The target is a DUF6455 family protein from Aliiroseovarius.

Target sequence: MPLKSGYDHHANLVDRMADTLGLDLRREMERARLTFQQLDGAVVRCMDCPDPEGCELWMEQRNDGATHAPGICRNKALLENLREYG

Starting minibinder sequence: SELEKLKKKFEERIKNFDDSDVEFNIKKLIDLLFKILDRFMESDDVEDFYAFFKELKKRAEKNKKRKNELKELFERFRFWLRWWIKIIEKRQ

The two are predicted to dock like this:
């Protein structure tokens, strides 16, 4: 059950988290390593996050990047797998 | 083309929308839209995609019973379309 609002917000959070991990999602899509179906799934999972405000704070504290997503991130496996192959 | 086959499949599904399981049918429409968007990314044919987007918008506005569900579908699609267009413009 998706929230009636918030898709755009969580899509931006997914994009920001990827950027924090040193990923270029647009590049991963150009390389056929990521599809829009996977991105939609990632956003839906992010919308189920128990602490999105904590996620934003975590990312704000890591302007120079990070190697691992926080453990609470529902997209940790997806993003870290993409990073490892890139 | 594969893109045209997906567009026709989408149009038939929205035309034959079964009210008995709205969430399932919306999920299927979402899946089709993202397959269409993936094919658009491969072609970079912005004009063809814009024409489809306008047609999708018209259908969403005419379906009064499913207006909210189709609007959310449309907003998801629009978000990723705008996101991808920035990449195309950046390459220019």
């Amino acid at each position: 059950m998706p929230l009636k609002s918030g898709y755009d917000h969580h899509a931006n959070l997914v994009d920001r988290m990827a950027d924090t991990l040193g990923l270029d999602l647009r590049r991963e899509m150009e390389r056929a390593r990521l599809t829009f179906q996977q991105l939609d799934g990632a956003v839906v999972r992010c919308m189920d996050c128990p602490d999105p405000e904590g996620c934003e704070l975590w990312m704000e504290q890591r302007n120079d990047g990070a190697t691992h997503a926080p453990g609470i991130c529902r997209n940790k496996a997806l993003l870290e797998n993409l990073r490892e192959y890139g | 083309s594969e893109l045209e086959k997906l567009k026709k499949k989408f149009e038939e599904r929205i035309k034959n929308f079964d009210d008995s399981d709205v969430e399932f049918n919306i999920k299927k429409l979402i899946d089709l839209l993202f397959k269409i968007l993936d094919r658009f990314m491969e072609s970079d044919d912005v004009e063809d995609f814009y024409a489809f987007f306008k047609e999708l918008k018209k259908r969403a506005e005419k379906n009064k019973k499913r207006k909210n569900e189709l609007k959310e579908l449309f907003e998801r699609f629009r978000f990723w379309l705008r996101w991808w267009i920035k990449i195309i413009e950046k390459r220019q």

Every structure and outcome described here is computed rather than measured.

## Variant 1: positions 34 and 38

Relative to the starting design, Phe34→Lys with Asp38→Glu makes the predicted interaction far weaker. Both sit on binder helix 2, where Phe34 lies against target Phe36, Gln37 and Asp40, and Asp38 hydrogen-bonds to the Phe36 backbone. The variant has no reliable pose, and either swap could be responsible. The starting design remains the template, the best design so far, on which each new variant is built.

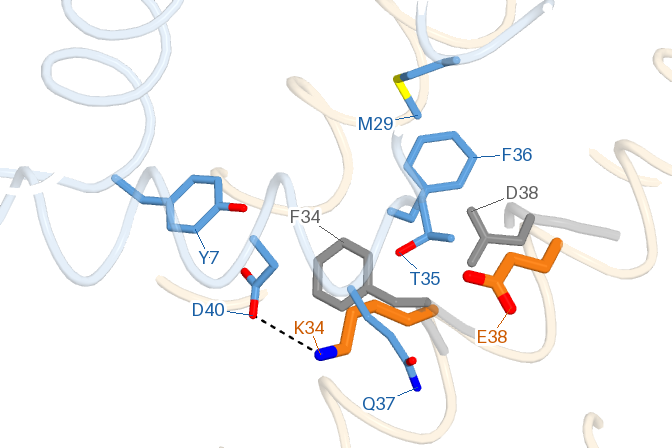
Phe34→Lys and Asp38→Glu near target Phe36, Gln37 and Asp40, with old side chains gray, new ones orange and target residues blue. Each close-up shows one of several predicted models, with close polar atoms joined by dashes; the discussion ignores those that don't recur across predictions.

## Variant 2: positions 79 and 80

Phe79→Ser with Trp80→Asn sends predicted binding sharply downward. On the template's helix 4, Phe79 covers target Asp8, Ala11 and Asn12, while Trp80 hydrogen-bonds to target Tyr7 and meets Ala11, Phe36, Leu39 and Val43. Two small polar residues probably cannot cover this largely nonpolar surface, and no convincing complex forms.

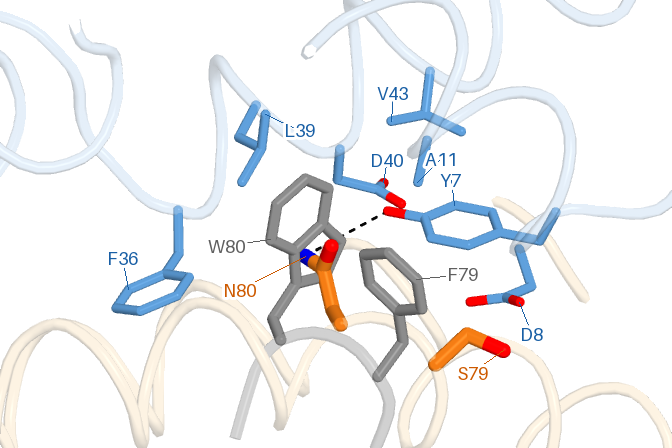
Phe79→Ser and Trp80→Asn near target Tyr7, Ala11, Phe36 and Leu39.

## Variant 3: positions 49 and 79

The variant with Phe49→Val and Phe79→Tyr is predicted to bind more tightly than the template. Tyr79 still rests on target Asp8 and Ala11 and adds a hydrogen bond to the Asn12 backbone. Position 49, on binder helix 3, has no consistent target contact before or after, so the new hydroxyl is the likelier cause, though it is not tested alone. Both swaps carry forward.

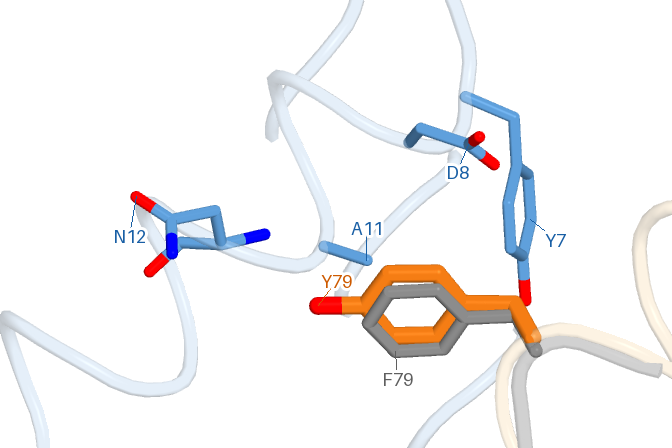
Phe79→Tyr near target Asp8, Ala11 and Asn12.

## Variant 4: positions 79 and 91

In short, the prediction for Tyr79→Gln with Arg91→Ala is far worse. Glutamine removes the ring lying on target Asp8 and Ala11, and alanine removes a helix 4 salt bridge to target Glu30, along with a like-charge approach to Arg26. The variant cannot be placed with confidence, and either loss may matter.

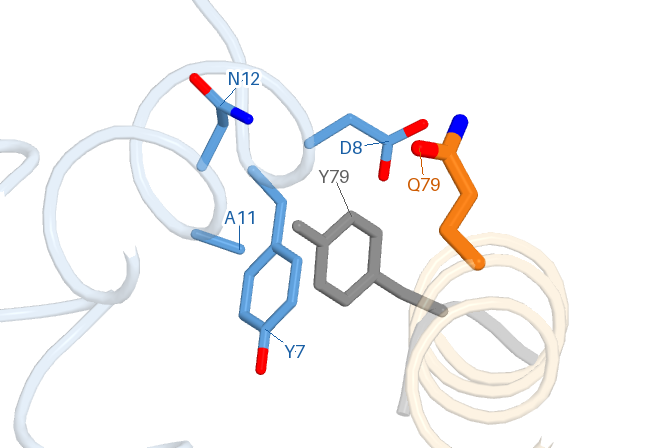
Tyr79→Gln, laid onto the earlier pose, near target Asp8, Ala11 and Asn12.

## Variant 5: positions 34 and 80

As a variant of the template, Phe34→Tyr with Trp80→Met is a far stronger predicted binder. Tyr34 keeps the ring's contacts and adds a hydrogen bond to target Asp40. Met80 touches target Phe36 and Asp40, giving up tryptophan's wider reach and its bond to Tyr7.

The pose shifts: binder Tyr79 leaves target Asp8 and hydrogen-bonds to Asp15, binder Glu75 approaches Asp8, and binder Met41 and Trp83 lose target Met29 and Phe36, respectively. Flexible methionine may let the helices settle better, but the credit cannot be divided. Both swaps join the template.

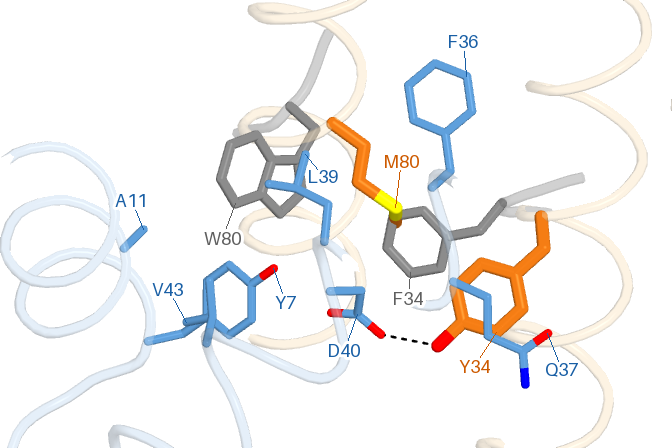
Phe34→Tyr and Trp80→Met near target Tyr7, Phe36 and Asp40.

## Variant 6: position 69

Relative to the template, Glu69→Phe makes the modelled interaction far weaker. Neither side chain at this helix 4 position steadily touches the target, so the contacts do not explain the result.

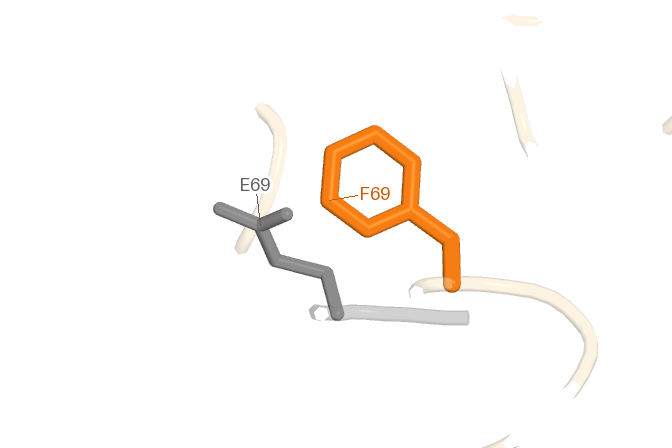
Glu69→Phe, with no target residue near enough to draw.

## Variant 7: positions 37 and 91

With Leu37→Arg and Arg91→Ser, predicted binding moves steeply downward. Leu37, on binder helix 2, leans on target Phe36, whereas Arg91 by now only grazes target Glu30. No dependable pose emerges. Putting a charge into the nonpolar cluster around Phe36 is the more plausible cause, though the swaps are not separated.

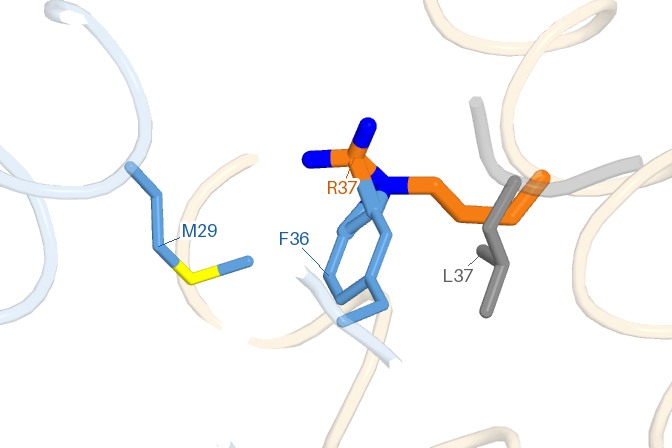
Leu37→Arg near target Met29 and Phe36.

## Variant 8: position 84

The Trp84→Leu variant is predicted to bind more tightly than the template. Both side chains reach target Phe36 from helix 4, and a salt bridge from binder Arg82 to target Asp15 disappears. The contacts offer no clear reason for the gain, though leucine may fit more easily beside the ring. Leu84 carries forward.

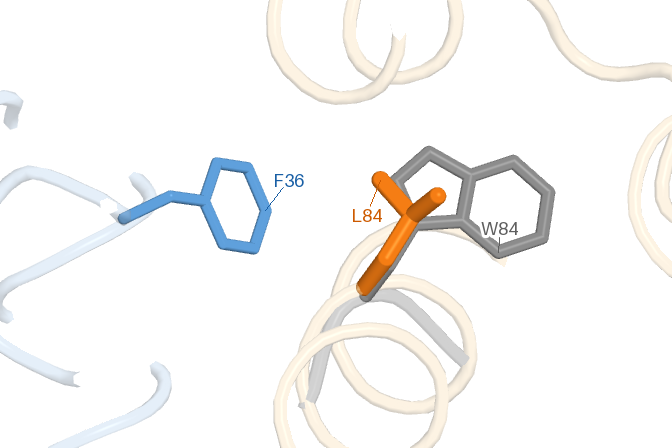
Trp84→Leu beside target Phe36.

## Variant 9: positions 72 and 87

For Glu72→Lys with Ile87→Ala, the prediction in a word is worse. On helix 4, Ile87 sits against target Arg26, Met29 and Glu30, while alanine only skims Arg26 and Glu30. Position 72 loses a faint touch on target Met47. Binder Trp83 gains a hydrogen bond to target Asp15, and binder Lys90 nears the like-charged Arg26. Lost packing at 87 is a likely cost, but is not isolated.

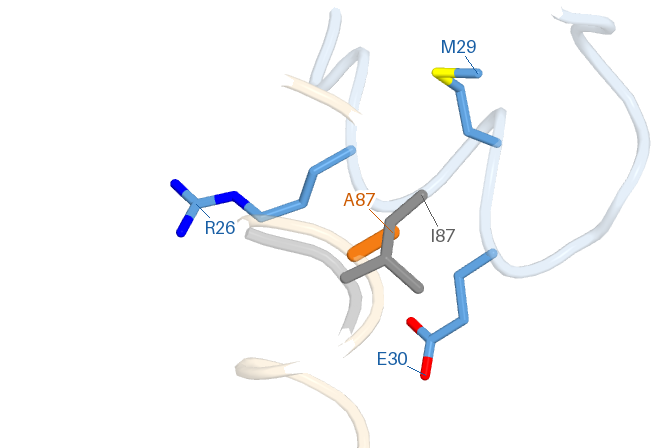
Ile87→Ala near target Arg26, Met29 and Glu30.

## Variant 10: position 76

Arg76→Asn turns the template into a far weaker predicted binder. From helix 4, arginine lies on target Tyr7 and forms a salt bridge with Asp40. Asparagine hydrogen-bonds to both, while binder Lys86 loses target Arg26. Neutral hydrogen bonds apparently cannot replace a long, positive side chain facing this carboxylate.

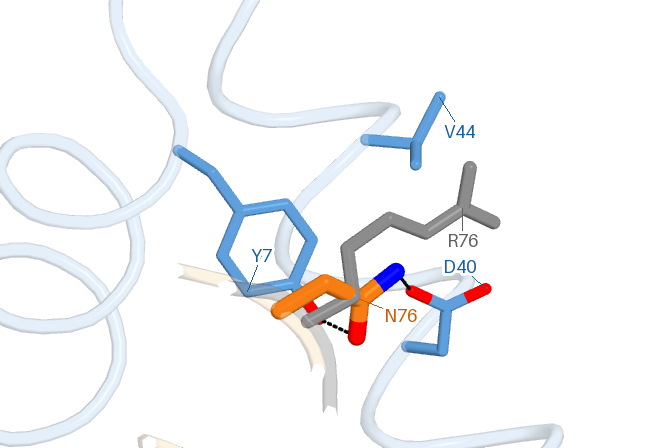
Arg76→Asn near target Tyr7, Asp40 and Val44.

## Variant 11: positions 72 and 83

Glu72→Lys with Trp83→Tyr makes the predicted interaction neither stronger nor weaker than the template's. On helix 4, Tyr83 keeps tryptophan's contacts with target Asp15, Leu25, Arg26, Met29 and Leu39, and hydrogen-bonds to Asp15, suggesting that either ring can fill this site. Lys72 has no steady partner, binder Glu75 stops packing against target Asp8, and binder Lys90 nears Arg26's charge. The template is unchanged.

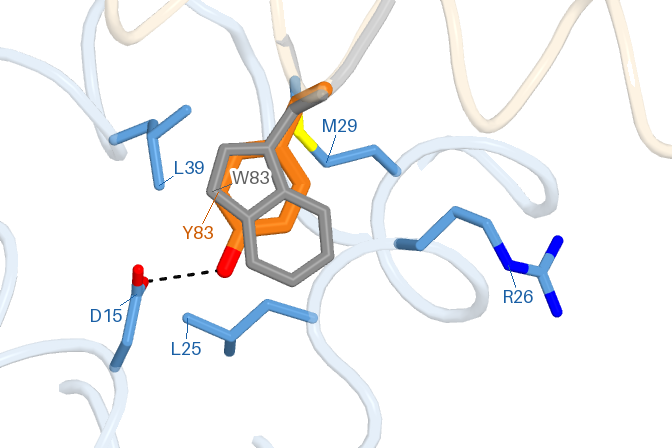
Trp83→Tyr among target Asp15, Leu25, Arg26, Met29 and Leu39.

## Variant 12: positions 76 and 84

Arg76→Tyr with Leu84→Met takes predicted binding a long way down. Tyr76 touches target Leu3 and Tyr7 but trades the Asp40 salt bridge for a hydrogen bond. Met84 still meets target Phe36. The pose shifts, moving binder Met41 from Phe36 to target Met29. The result again suggests that charge matters at 76, although Met84 may contribute.

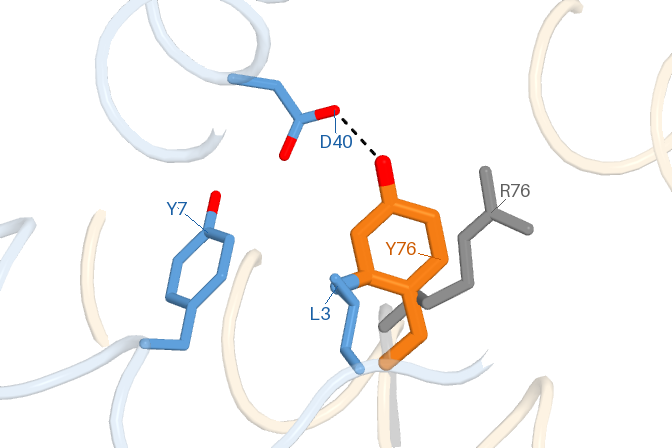
Arg76→Tyr near target Leu3, Tyr7 and Asp40, with the old binder laid onto the new pose.

## Variant 13: positions 80 and 87

The variant with Met80→Ile and Ile87→Leu is expected to bind far less tightly than the template. Ile80 adds a contact with target Leu39, and Leu87 exchanges target Arg26 for Phe36. Binder Tyr34 and Lys86 lose packing against target Asp40 and Arg26, respectively. Both swaps stay hydrophobic, so altered branching at one or both sites may spoil the fit.

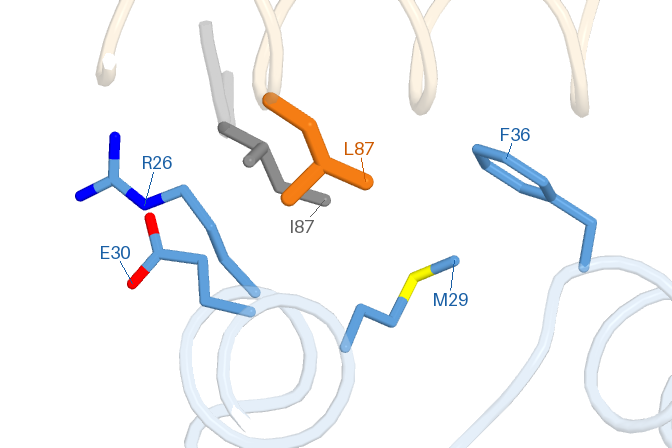
Ile87→Leu near target Arg26, Met29, Glu30 and Phe36.

## Variant 14: position 34

Summed up in a word, the computed outcome of Tyr34→Gln is worse. Glutamine still reaches target Phe36 and Gln37 but neither touches nor hydrogen-bonds to Asp40, which binder Met80 also loses. A new salt bridge from binder Arg91 to target Glu30 does not seem to make up for the looser hold on Asp40.

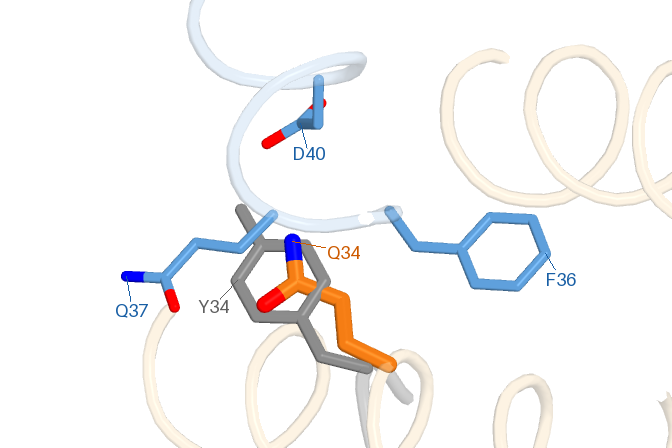
Tyr34→Gln near target Phe36, Gln37 and Asp40.

## Variant 15: position 83

As a variant of the template, Trp83→Val is a weaker predicted binder. Tryptophan spans target Asp15, Leu25, Arg26, Met29 and Leu39, whereas valine reaches only Leu39. Binder Met41 picks up target Met29, but the site is probably left underfilled without a large ring.

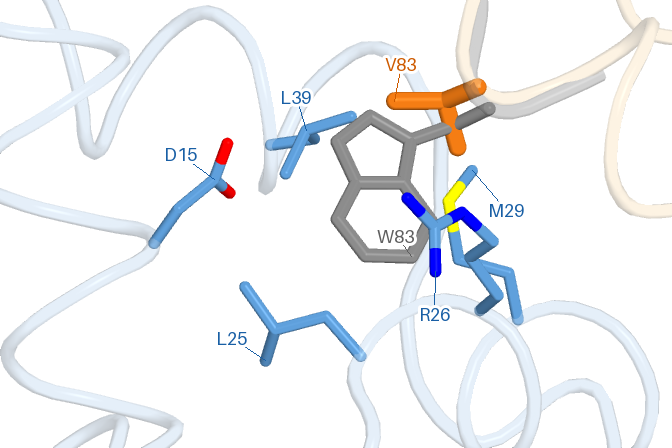
Trp83→Val among target Asp15, Leu25, Arg26, Met29 and Leu39.

## Variant 16: position 75

Relative to the template, Glu75→Asp leaves the predicted interaction about as strong. The shorter helix 4 side chain still touches target Tyr7 and stops packing against Asp8, though the two negative charges stay close. That packing appears to matter little, and the template keeps Glu75.

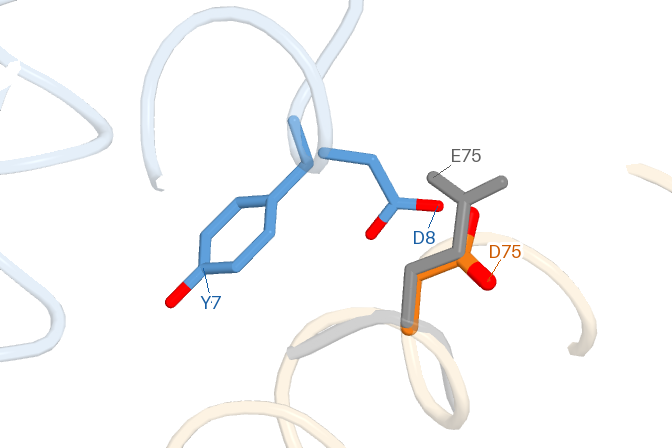
Glu75→Asp beside target Tyr7 and Asp8.

## Variant 17: positions 37 and 38

For Leu37→Tyr with Asp38→Ile, the direction of predicted binding is sharply downward. In the template, Leu37 presses on target Phe36 and Asp38 brushes it. Neither replacement holds a target contact, and binder Met41 also loses Phe36. Helix 2 seems to loosen its grip on that ring, through either swap or both.

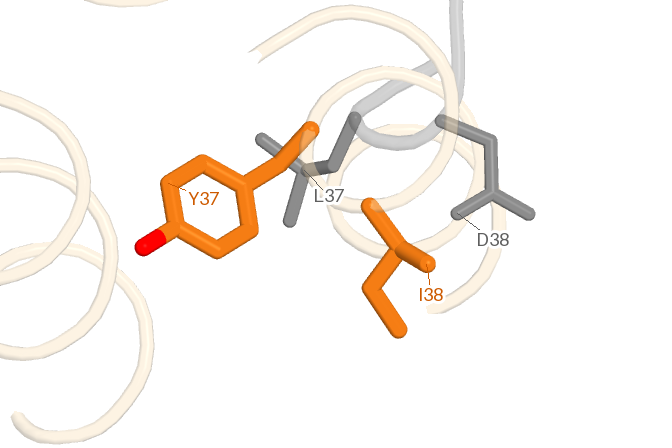
Leu37→Tyr and Asp38→Ile, with the old binder laid onto the new pose and no target residue near enough to draw.

## Variant 18: positions 37 and 72

The variant with Leu37→Phe and Glu72→Arg is predicted to bind about as tightly as the template. Phe37 preserves the contact with target Phe36, suggesting room for a ring that is wholly nonpolar, while Arg72 finds no steady partner. Binder Arg82 regains its salt bridge to target Asp15, but binder Met80 and Ile87 lose target Asp40 and Glu30, respectively. Neither swap is kept.

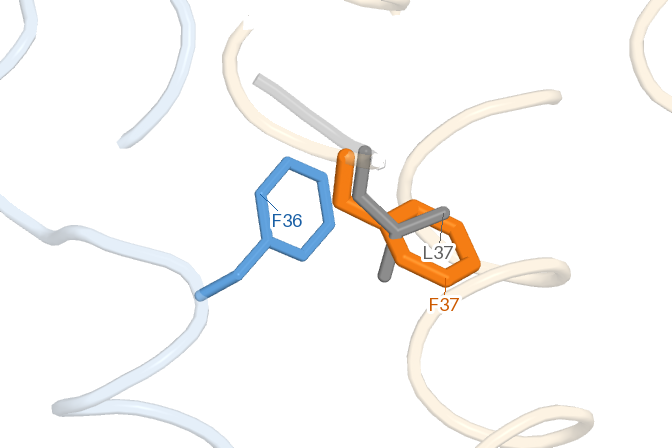
Leu37→Phe beside target Phe36.

## Variant 19: position 78

In a word, the prediction for Arg78→Lys is neutral. Arginine on helix 4 forms a salt bridge with target Asp8, and lysine makes no lasting contact, so this bridge appears dispensable. The template keeps Arg78.

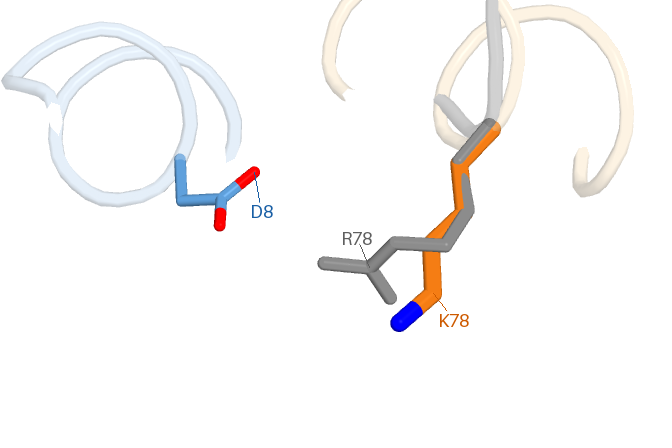
Arg78→Lys near target Asp8.

## The final design and what the target favors

The best design overall is variant 8, predicted to bind far better than the start. It carries Phe34→Tyr, Phe49→Val, Phe79→Tyr, Trp80→Met and Trp84→Leu.

Final sequence: SELEKLKKKFEERIKNFDDSDVEFNIKKLIDLLYKILDRFMESDDVEDVYAFFKELKKRAEKNKKRKNELKELFERFRYMLRWLIKIIEKRQ

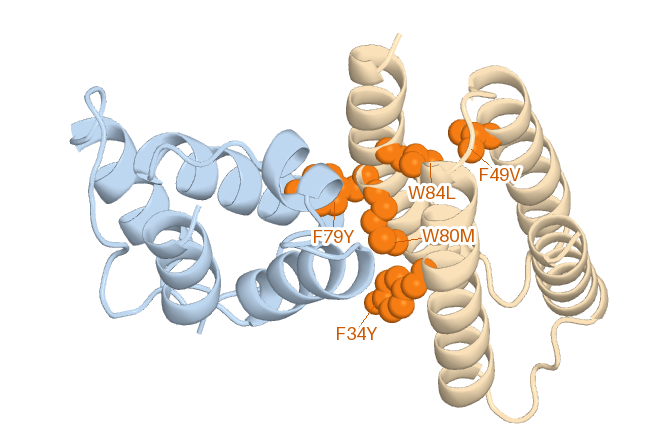
The final complex, with the target pale blue, the binder pale orange and side chains that differ from the start as orange spheres.

The predictions favor a binder whose helices 2 and 4 surround target Phe36 with largely nonpolar side chains: Tyr34, Leu37, Met41, Met80 and Leu84. Leucine outperforms tryptophan at 84, and phenylalanine seems tolerated at 37. Target Asp40 is best served by a salt bridge from binder Arg76 and a hydrogen bond from Tyr34. Further along helix 4, they favor tyrosine at 79 bonding to target Asp15, a large aromatic at 83, and isoleucine at 87 against target Arg26, Met29 and Glu30. Binder positions 72, 75 and 78 appear more forgiving.

Single swaps argue against asparagine at 76, glutamine at 34, valine at 83 and, for reasons unexplained, phenylalanine at 69. Less certainly, paired swaps warn against charged or polar groups at 37, lysine at 34, replacing Asp38, removing the ring at 79, and assuming that similar hydrophobic residues are interchangeable at 80 and 87.